# A minibinder against a Weissella GNAT acetyltransferase

The surface we are looking at is a set of strands edged by a helix and several loops, with charged side chains scattered among hydrophobic ones. It belongs to a GNAT family acetyltransferase from Weissella. Every structure and outcome here is a computed prediction, untested by experiment.

The target: MNLIKLKFELAKITDVNKIIKMYKSGFKELFERYHDIDTNPYMESKEVISRKIRQQNSYFFFLIYNQHEVGLIRVMTDSEDKARAKISPILILPQYQNNGFAQSALFHIENKFSNVKEWNIDTIKQETKLLHLYTKSGYTLTSQPELHIKNGMDLVFLTKYV

The starting binder, which has three helices: MKTREQRRYERAKALAEEYRRRVRNGEPLPLTPSERLDLVSMAPPKPDPELAALFQEIIRLRQ

Co-folded model of the target and the binder:
Amino acid sequence: MNLIKLKFELAKITDVNKIIKMYKSGFKELFERYHDIDTNPYMESKEVISRKIRQQNSYFFFLIYNQHEVGLIRVMTDSEDKARAKISPILILPQYQNNGFAQSALFHIENKFSNVKEWNIDTIKQETKLLHLYTKSGYTLTSQPELHIKNGMDLVFLTKYV
Amino acid sequence: MKTREQRRYERAKALAEEYRRRVRNGEPLPLTPSERLDLVSMAPPKPDPELAALFQEIIRLRQ
């Protein structure tokens, strides 16, 4: 088990511009591949990000490794079932990718939200590396039908029970 | 008597009906497609073709 130590730093409303910069860097490749203006965070406005930071049951965390911000993870808890949560989104900045940070973040976020027993995520079916990351982390495909976004891009839904 | 799954289904239907009404009336939609995806992805795990169609509609509705 080679999980990297990460710290989670809760984002504040004054961090909106930092989140925008991370979104532009971390989602650029996916945006260029799919041109998805609907679900990809790449084009999210300052207003929408601010709304998500202020939203009850919505938490943005910067991922900190050796004093460096290597990425971010957002947790959204279910207002009607406190044992349920969704990760939306998780990103690792390009220069830090392929170093186990995403896997570490997925593992350690569970300890931070120890009351959560059901973790949910959606991802692009055609991005096999992302699917592999989640399945290796204990996520499994649900019976929820795929969501067609556009030609060549479908979303699948995965759940992990802790 | 309603199960957790039934409540989630009813929420998705109510959201779809409201968004249909807003589009028909030229009213602004309060959430982006990304925000709508967050809400509907918490839907029940049991497959339901009608619910899947509602998710497609809710995500793709535009102002």

Each step is compared with the parent sequence, the best design so far, and its replacements are kept only if it ranks higher. Replaced residues are always the binder's, and the partners they touch are the target's.

## Helix 2 and the target's strands

We begin with E35D/L37Y/A43L. In helix 2, E35 forms a salt bridge with R51, L37 rests against T39, D122, L155 and F157, and A43 grazes R84 and Q144. The variant ranks lower, with no reliable placement on the target. Aspartate may be too short, or tyrosine too bulky.

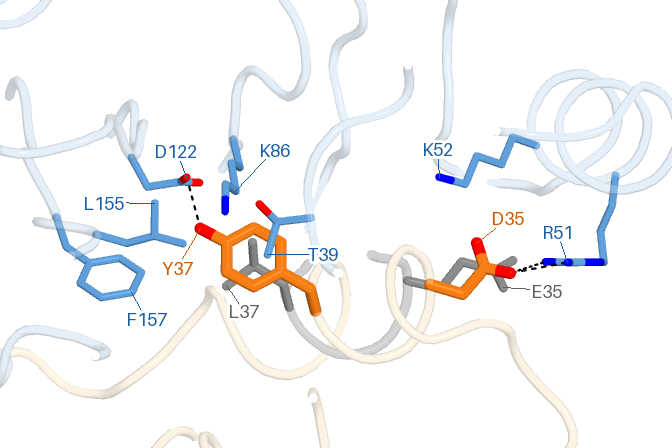
L37Y and E35D near target R51, L155 and F157, with old side chains gray, new ones orange and target residues blue. Only one of the repeated predictions is pictured each time, with dashes for its possible hydrogen bonds; the discussion ignores those that don't recur across predictions.

Next comes R4K/D38E/R62Y. R4, in helix 1, pairs with D81. Binder D38 bridges to R74 and K86 and hydrogen-bonds to S88, while R62, in helix 3, pairs with the target's own D38. Predicted binding is reduced. The pose is uncertain, so no single replacement can be blamed.

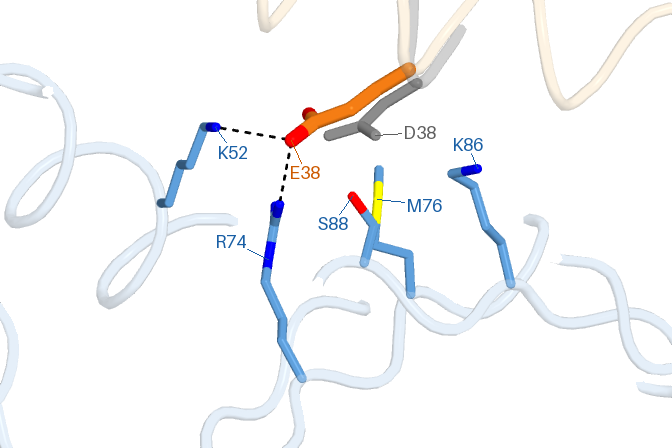
D38E among target K52, R74, K86 and S88.

In P33L/D38E/A52I, the same glutamate has different company. P33, in helix 2, lies against target D38, and A52, in helix 3, against P145. This design ranks higher and becomes the parent sequence. L33 keeps the proline's partner, E38 forms salt bridges with K52 and R74, and I52 extends to Q144 and F157. Longer side chains plausibly fill the interface better, though the credit is shared.

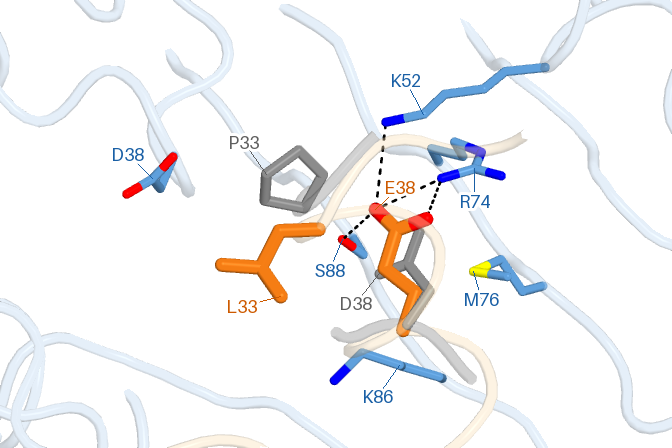
D38E and P33L with target D38, K52, R74 and M76.

## Helix 1 and the target's acidic loop

Now take R4D/R11F/Q56T. R4 sits at the fringe of E80, R11 pairs with it, and Q56, in helix 3, lies along L147 and hydrogen-bonds to the H148 backbone. The design ranks far lower and has no dependable pose. Helix 1 loses positive charge beside an acidic loop, and threonine may not reach H148.

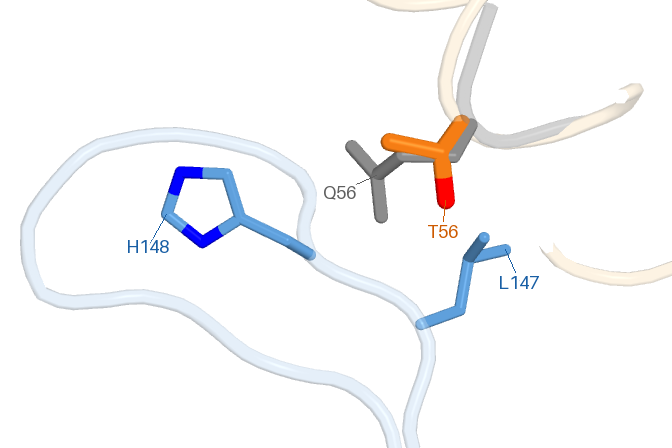
Q56T beside target L147 and H148.

R8A/P44Q replaces an arginine bridged to D78 and a proline, in the loop after helix 2, that leans on R84. It is predicted to bind more weakly. Q44 hydrogen-bonds to Q144, but A8 only brushes R84, so the lost salt bridge may contribute.

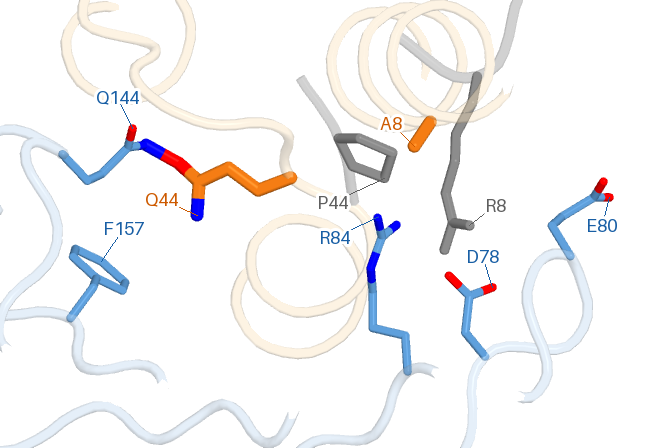
R8A and P44Q near target D78, R84 and Q144.

With R4K/M42V we change the arginine near E80 and a helix 2 methionine nestled against M76, D78, A85 and K86. The result ranks lower. K4 stays marginal and V42 makes no lasting contact, which suggests that valine is too short here.

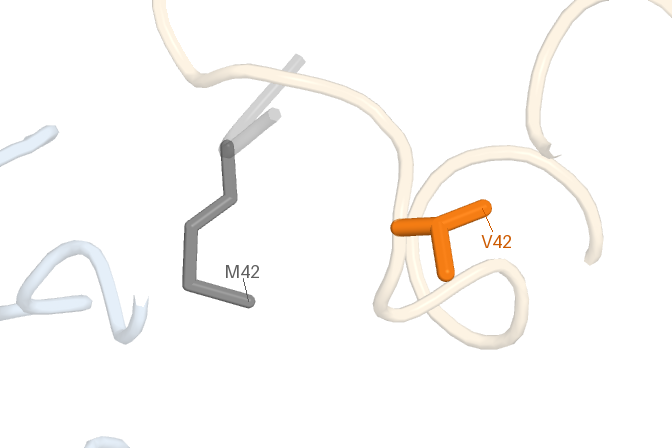
M42V, with the old binder laid onto the new pose and no target residue close enough to draw.

R8S/P44N/P49R again alters the partners of D78 and R84, plus a helix 3 proline touching P145. Predicted binding is essentially unchanged, and the parent sequence stays. S8 and N44 contribute little contact, R49 still meets P145, and binder R4 picks up D81 and E118. That may compensate, so R8 appears replaceable in some settings.

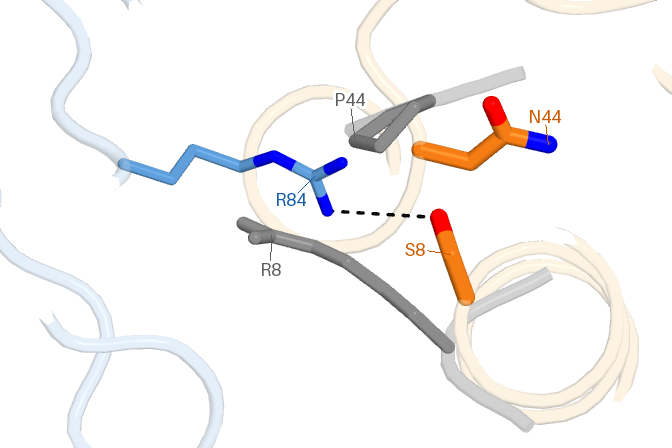
R8S and P44N near target R84, with the old binder laid onto the new pose.

Consider R8D/P47D/Q56M. R8 pairs with D78, loop residue P47 touches S143 and Q144, and Q56 bonds to H148. Predicted binding is sharply reduced, and the placement is unreliable. Aspartate at position 8 could be repelled by the acidic loop, and methionine cannot reproduce glutamine's hydrogen bond.

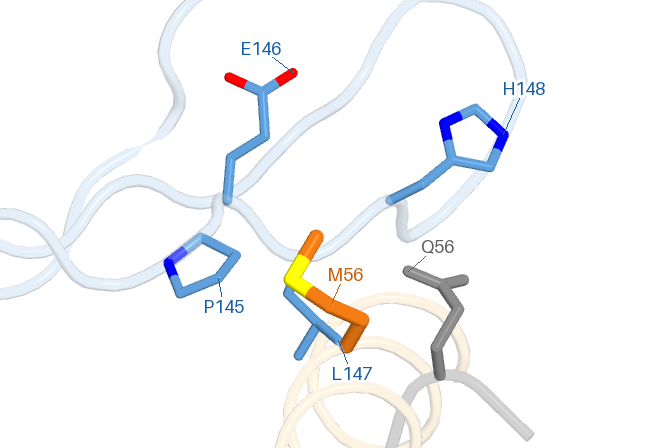
Q56M near target L147 and H148, with the variant laid onto the parent's pose.

## The inner faces of helices 2 and 3

The next step is L37F/E38K/I59L. L37 touches L147, E38 pairs with K52 and R74, and I59, in helix 3, covers L147 and I149. It ranks far lower, without a convincing complex. A lysine facing basic target residues is the likeliest culprit, though it is not isolated.

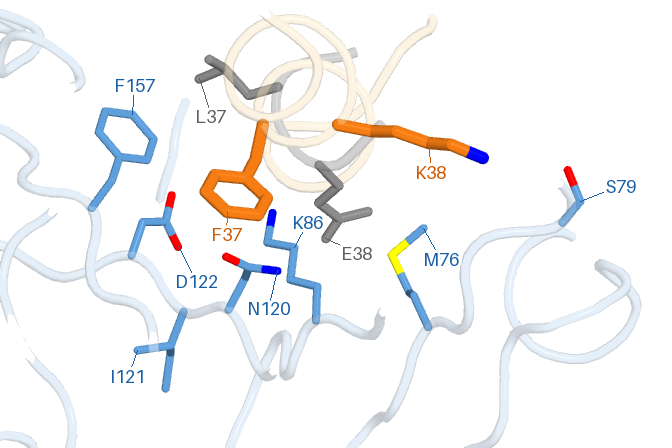
E38K and L37F near target M76, K86 and F157.

S34Y/I52Q involves a helix 2 serine skimming target D38, T39 and E44, and the isoleucine seated on Q144, P145 and F157. The variant is predicted to bind much more weakly, and its pose is doubtful. Tyrosine may crowd the interface, while glutamine brings a polar group to a largely hydrophobic patch.

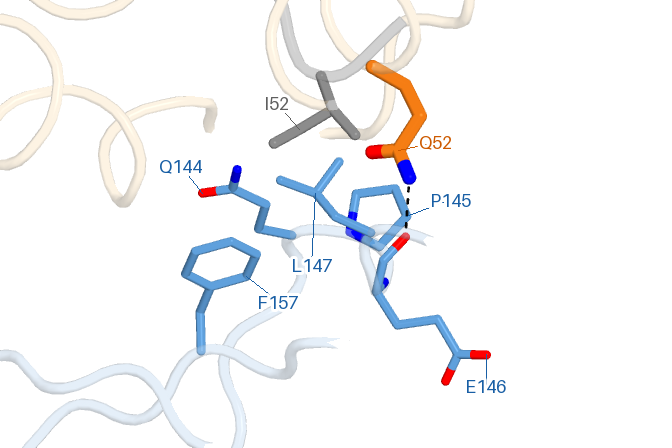
I52Q beside target Q144, P145 and F157.

In R4K/P30V, R4 only just reaches E80, as does P30 with R51 from the loop before helix 2. This ranks far lower. K4 lies against E80, V30 has no stable partner, and binder P44 leaves R84. Such small contact changes do not explain so large a drop.

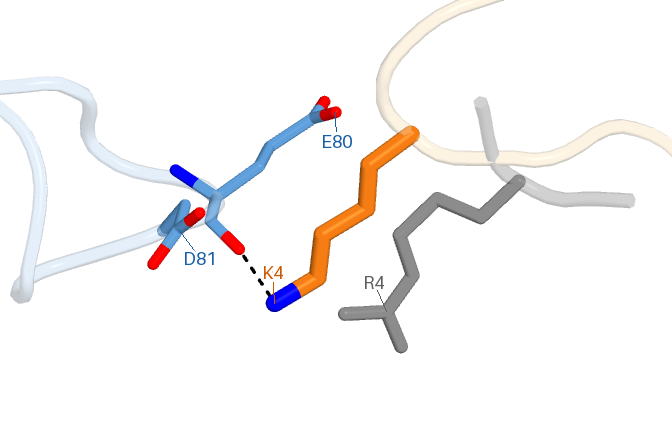
R4K near target E80 and D81.

Then we have M42Y/F55R, replacing the methionine against M76 and K86 and a helix 3 phenylalanine on L147. Predicted binding falls steeply, and no trustworthy pose emerges. A rigid ring may not fit the methionine's space, and arginine is probably a poor partner for leucine.

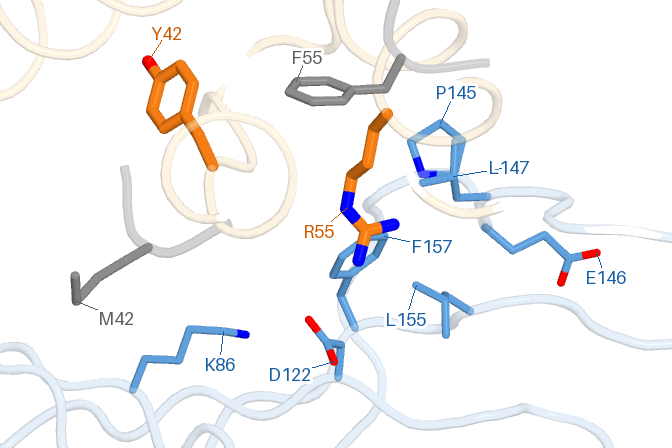
M42Y and F55R near target K86, L147 and F157, with the variant laid onto the parent's pose.

## The loop between helices 2 and 3

E5A/P44Q changes a helix 1 glutamate with no regular partner and the proline on R84. Predicted binding is greatly improved, and this becomes the parent sequence. A5 stays off the target, while Q44 hydrogen-bonds to Q144 and, through its backbone, to R84. Unlike proline, glutamine has a backbone NH and a polar side chain, which may anchor the loop. Yet P44Q ranked lower alongside R8A, so context matters, and E5A may help too.

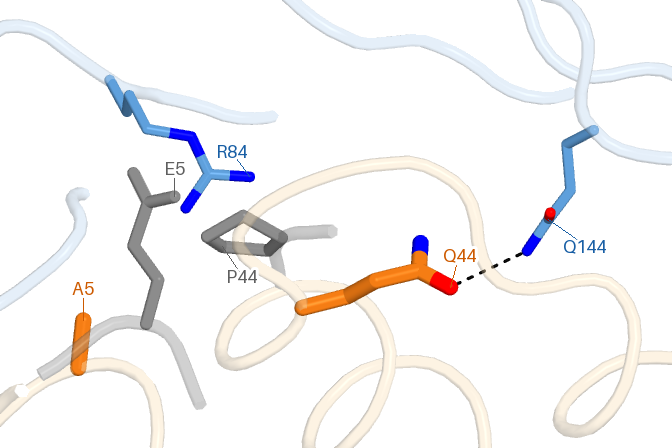
P44Q and E5A, with target R84 and Q144.

For L37I/L51F, both leucines are peripheral: L37 near L147, and L51, in helix 3, near Q144. The design ranks lower. I37 now presses on L147 and F51 finds no consistent partner, but binder Q44 loses its hydrogen bonds, a plausible source of the decline.

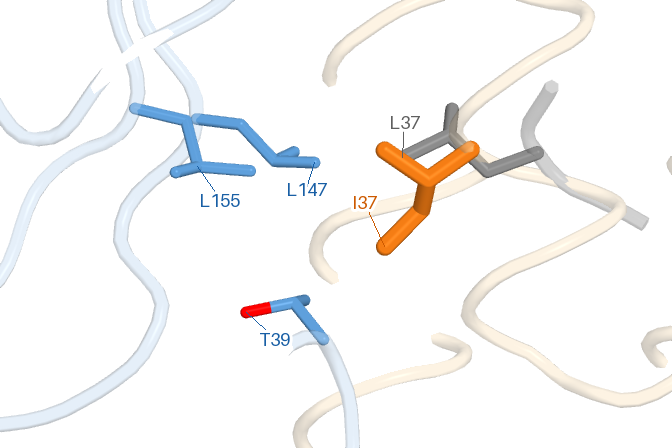
L37I near target T39, L147 and L155.

R4E/Q44P acts on R4, now paired with E80, and on the glutamine bonded to R84 and Q144. It ranks far lower. E4 puts negative charge beside E80, and the restored proline hardly meets R84. Repulsion and lost hydrogen bonds could both be responsible.

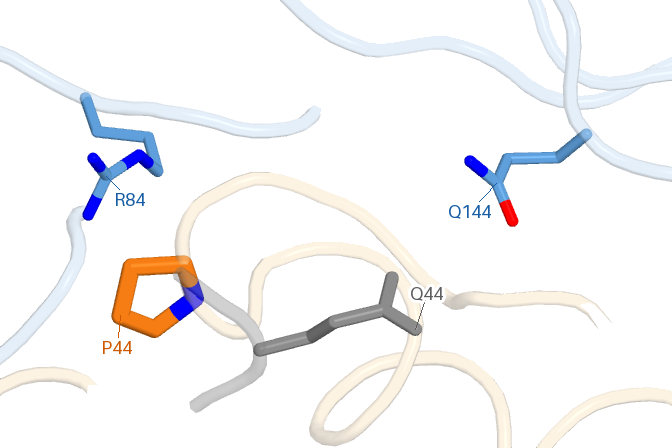
Q44P with target R84 and Q144.

## Helix 3 and the target's Q144 to I149 stretch

Turn to E35G/Q56E/I59D. E35 pairs with R51, Q56 bonds to H148, and I59 covers L147 and I149. Much weaker binding is predicted, with the pose unresolved. Glycine removes a salt bridge and may loosen helix 2, while the new acids would face hydrophobic side chains.

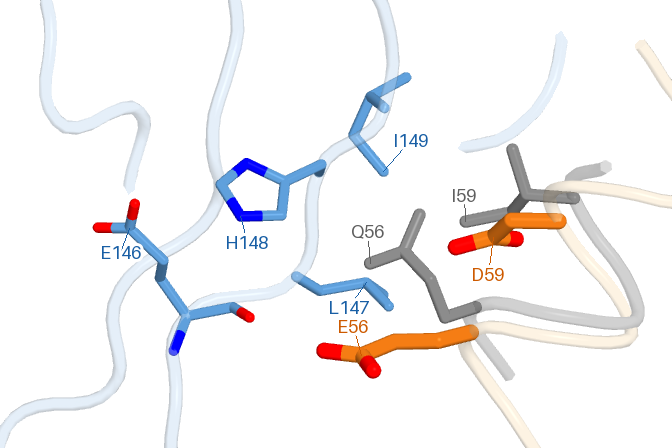
Q56E and I59D near target L147, H148 and I149, with the variant laid onto the parent's pose.

I52V/R62L alters the isoleucine on Q144, P145, L147 and F157, and the arginine paired with target D38. The ranking barely moves, so we keep the parent sequence. V52 retains those partners except F157, and L62 has no persistent contact. Apparently a slightly smaller hydrophobe suffices, and this salt bridge is dispensable.

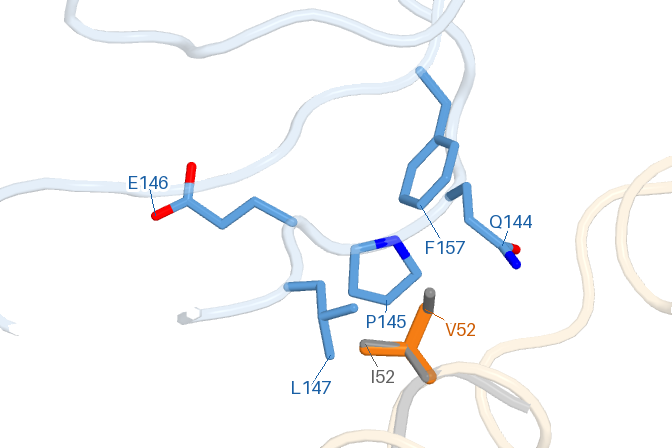
I52V beside target P145, L147 and F157.

Q44I/I52P takes the glutamine bonded to R84 and Q144 together with that same isoleucine. Predicted binding is greatly reduced. I44 keeps the backbone bond to R84 but loses Q144, and P52 touches only P145. Proline may also distort helix 3, since nearby binder residues D48 and P49 lose contacts.

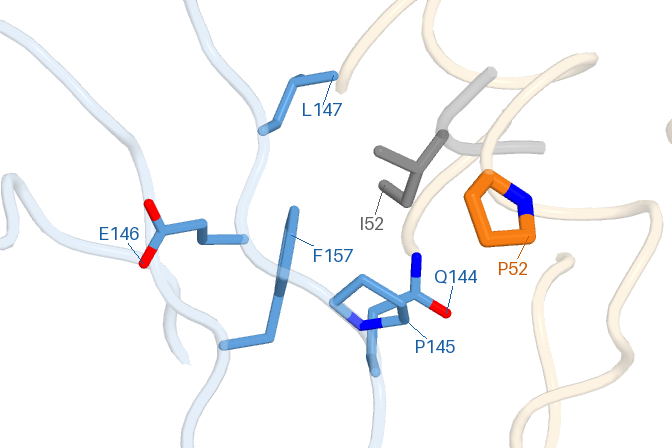
I52P near target Q144, P145 and L147.

In S34K/E38W/Q56W, S34 shares a backbone hydrogen bond with target D38, E38 engages R74 and S88, and Q56 bonds to H148. The variant ranks far lower and cannot be placed with confidence. These larger side chains probably crowd the interface while removing favorable polar contacts.

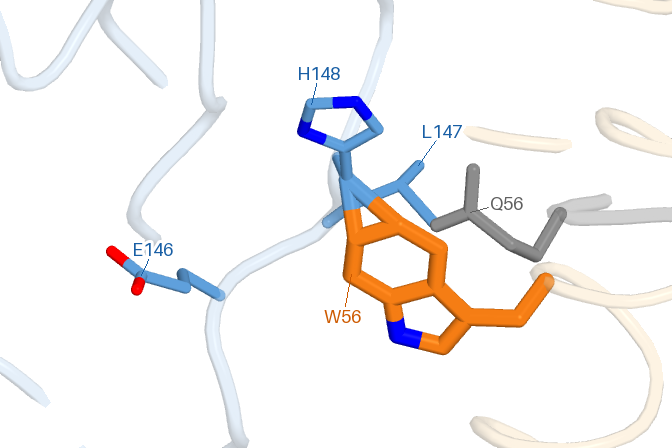
Q56W beside target E146, L147 and H148.

## What this surface asks of a binder

The best design carries E5A/P33L/D38E/P44Q/A52I. It ranks far higher than the start and has a confidently predicted interface.

Its sequence: MKTRAQRRYERAKALAEEYRRRVRNGEPLPLTLSERLELVSMAQPKPDPELIALFQEIIRLRQ

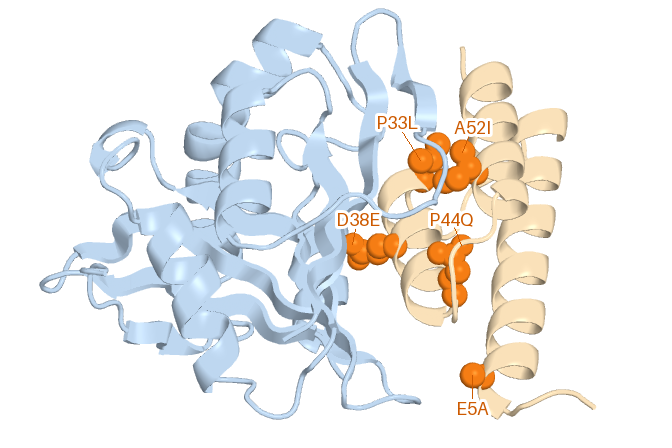
The final complex, with the target pale blue, the binder pale orange and side chains that differ from the start as orange spheres.

The predictions favor acidic binder residues at 35 and 38, facing target R51 and R74, and a long, flexible methionine at 42 against M76 and K86. In the loop, they favor glutamine at 44, bonded to target R84 and Q144. Helix 3 does best with isoleucine or valine at 52, hydrophobic residues at 55 and 59 over target L147, and glutamine at 56 for the H148 backbone. Arginines in helix 1 suit the target's acidic loop, although binder R8, like R62, can be replaced in some combinations.

They disfavor acids at binder positions 4 and 8, lysine or tryptophan at 38, bulky residues at 34, proline or glutamine at 52, and charges against target L147. Because the replacements always come in groups, these preferences remain inferences about individual positions.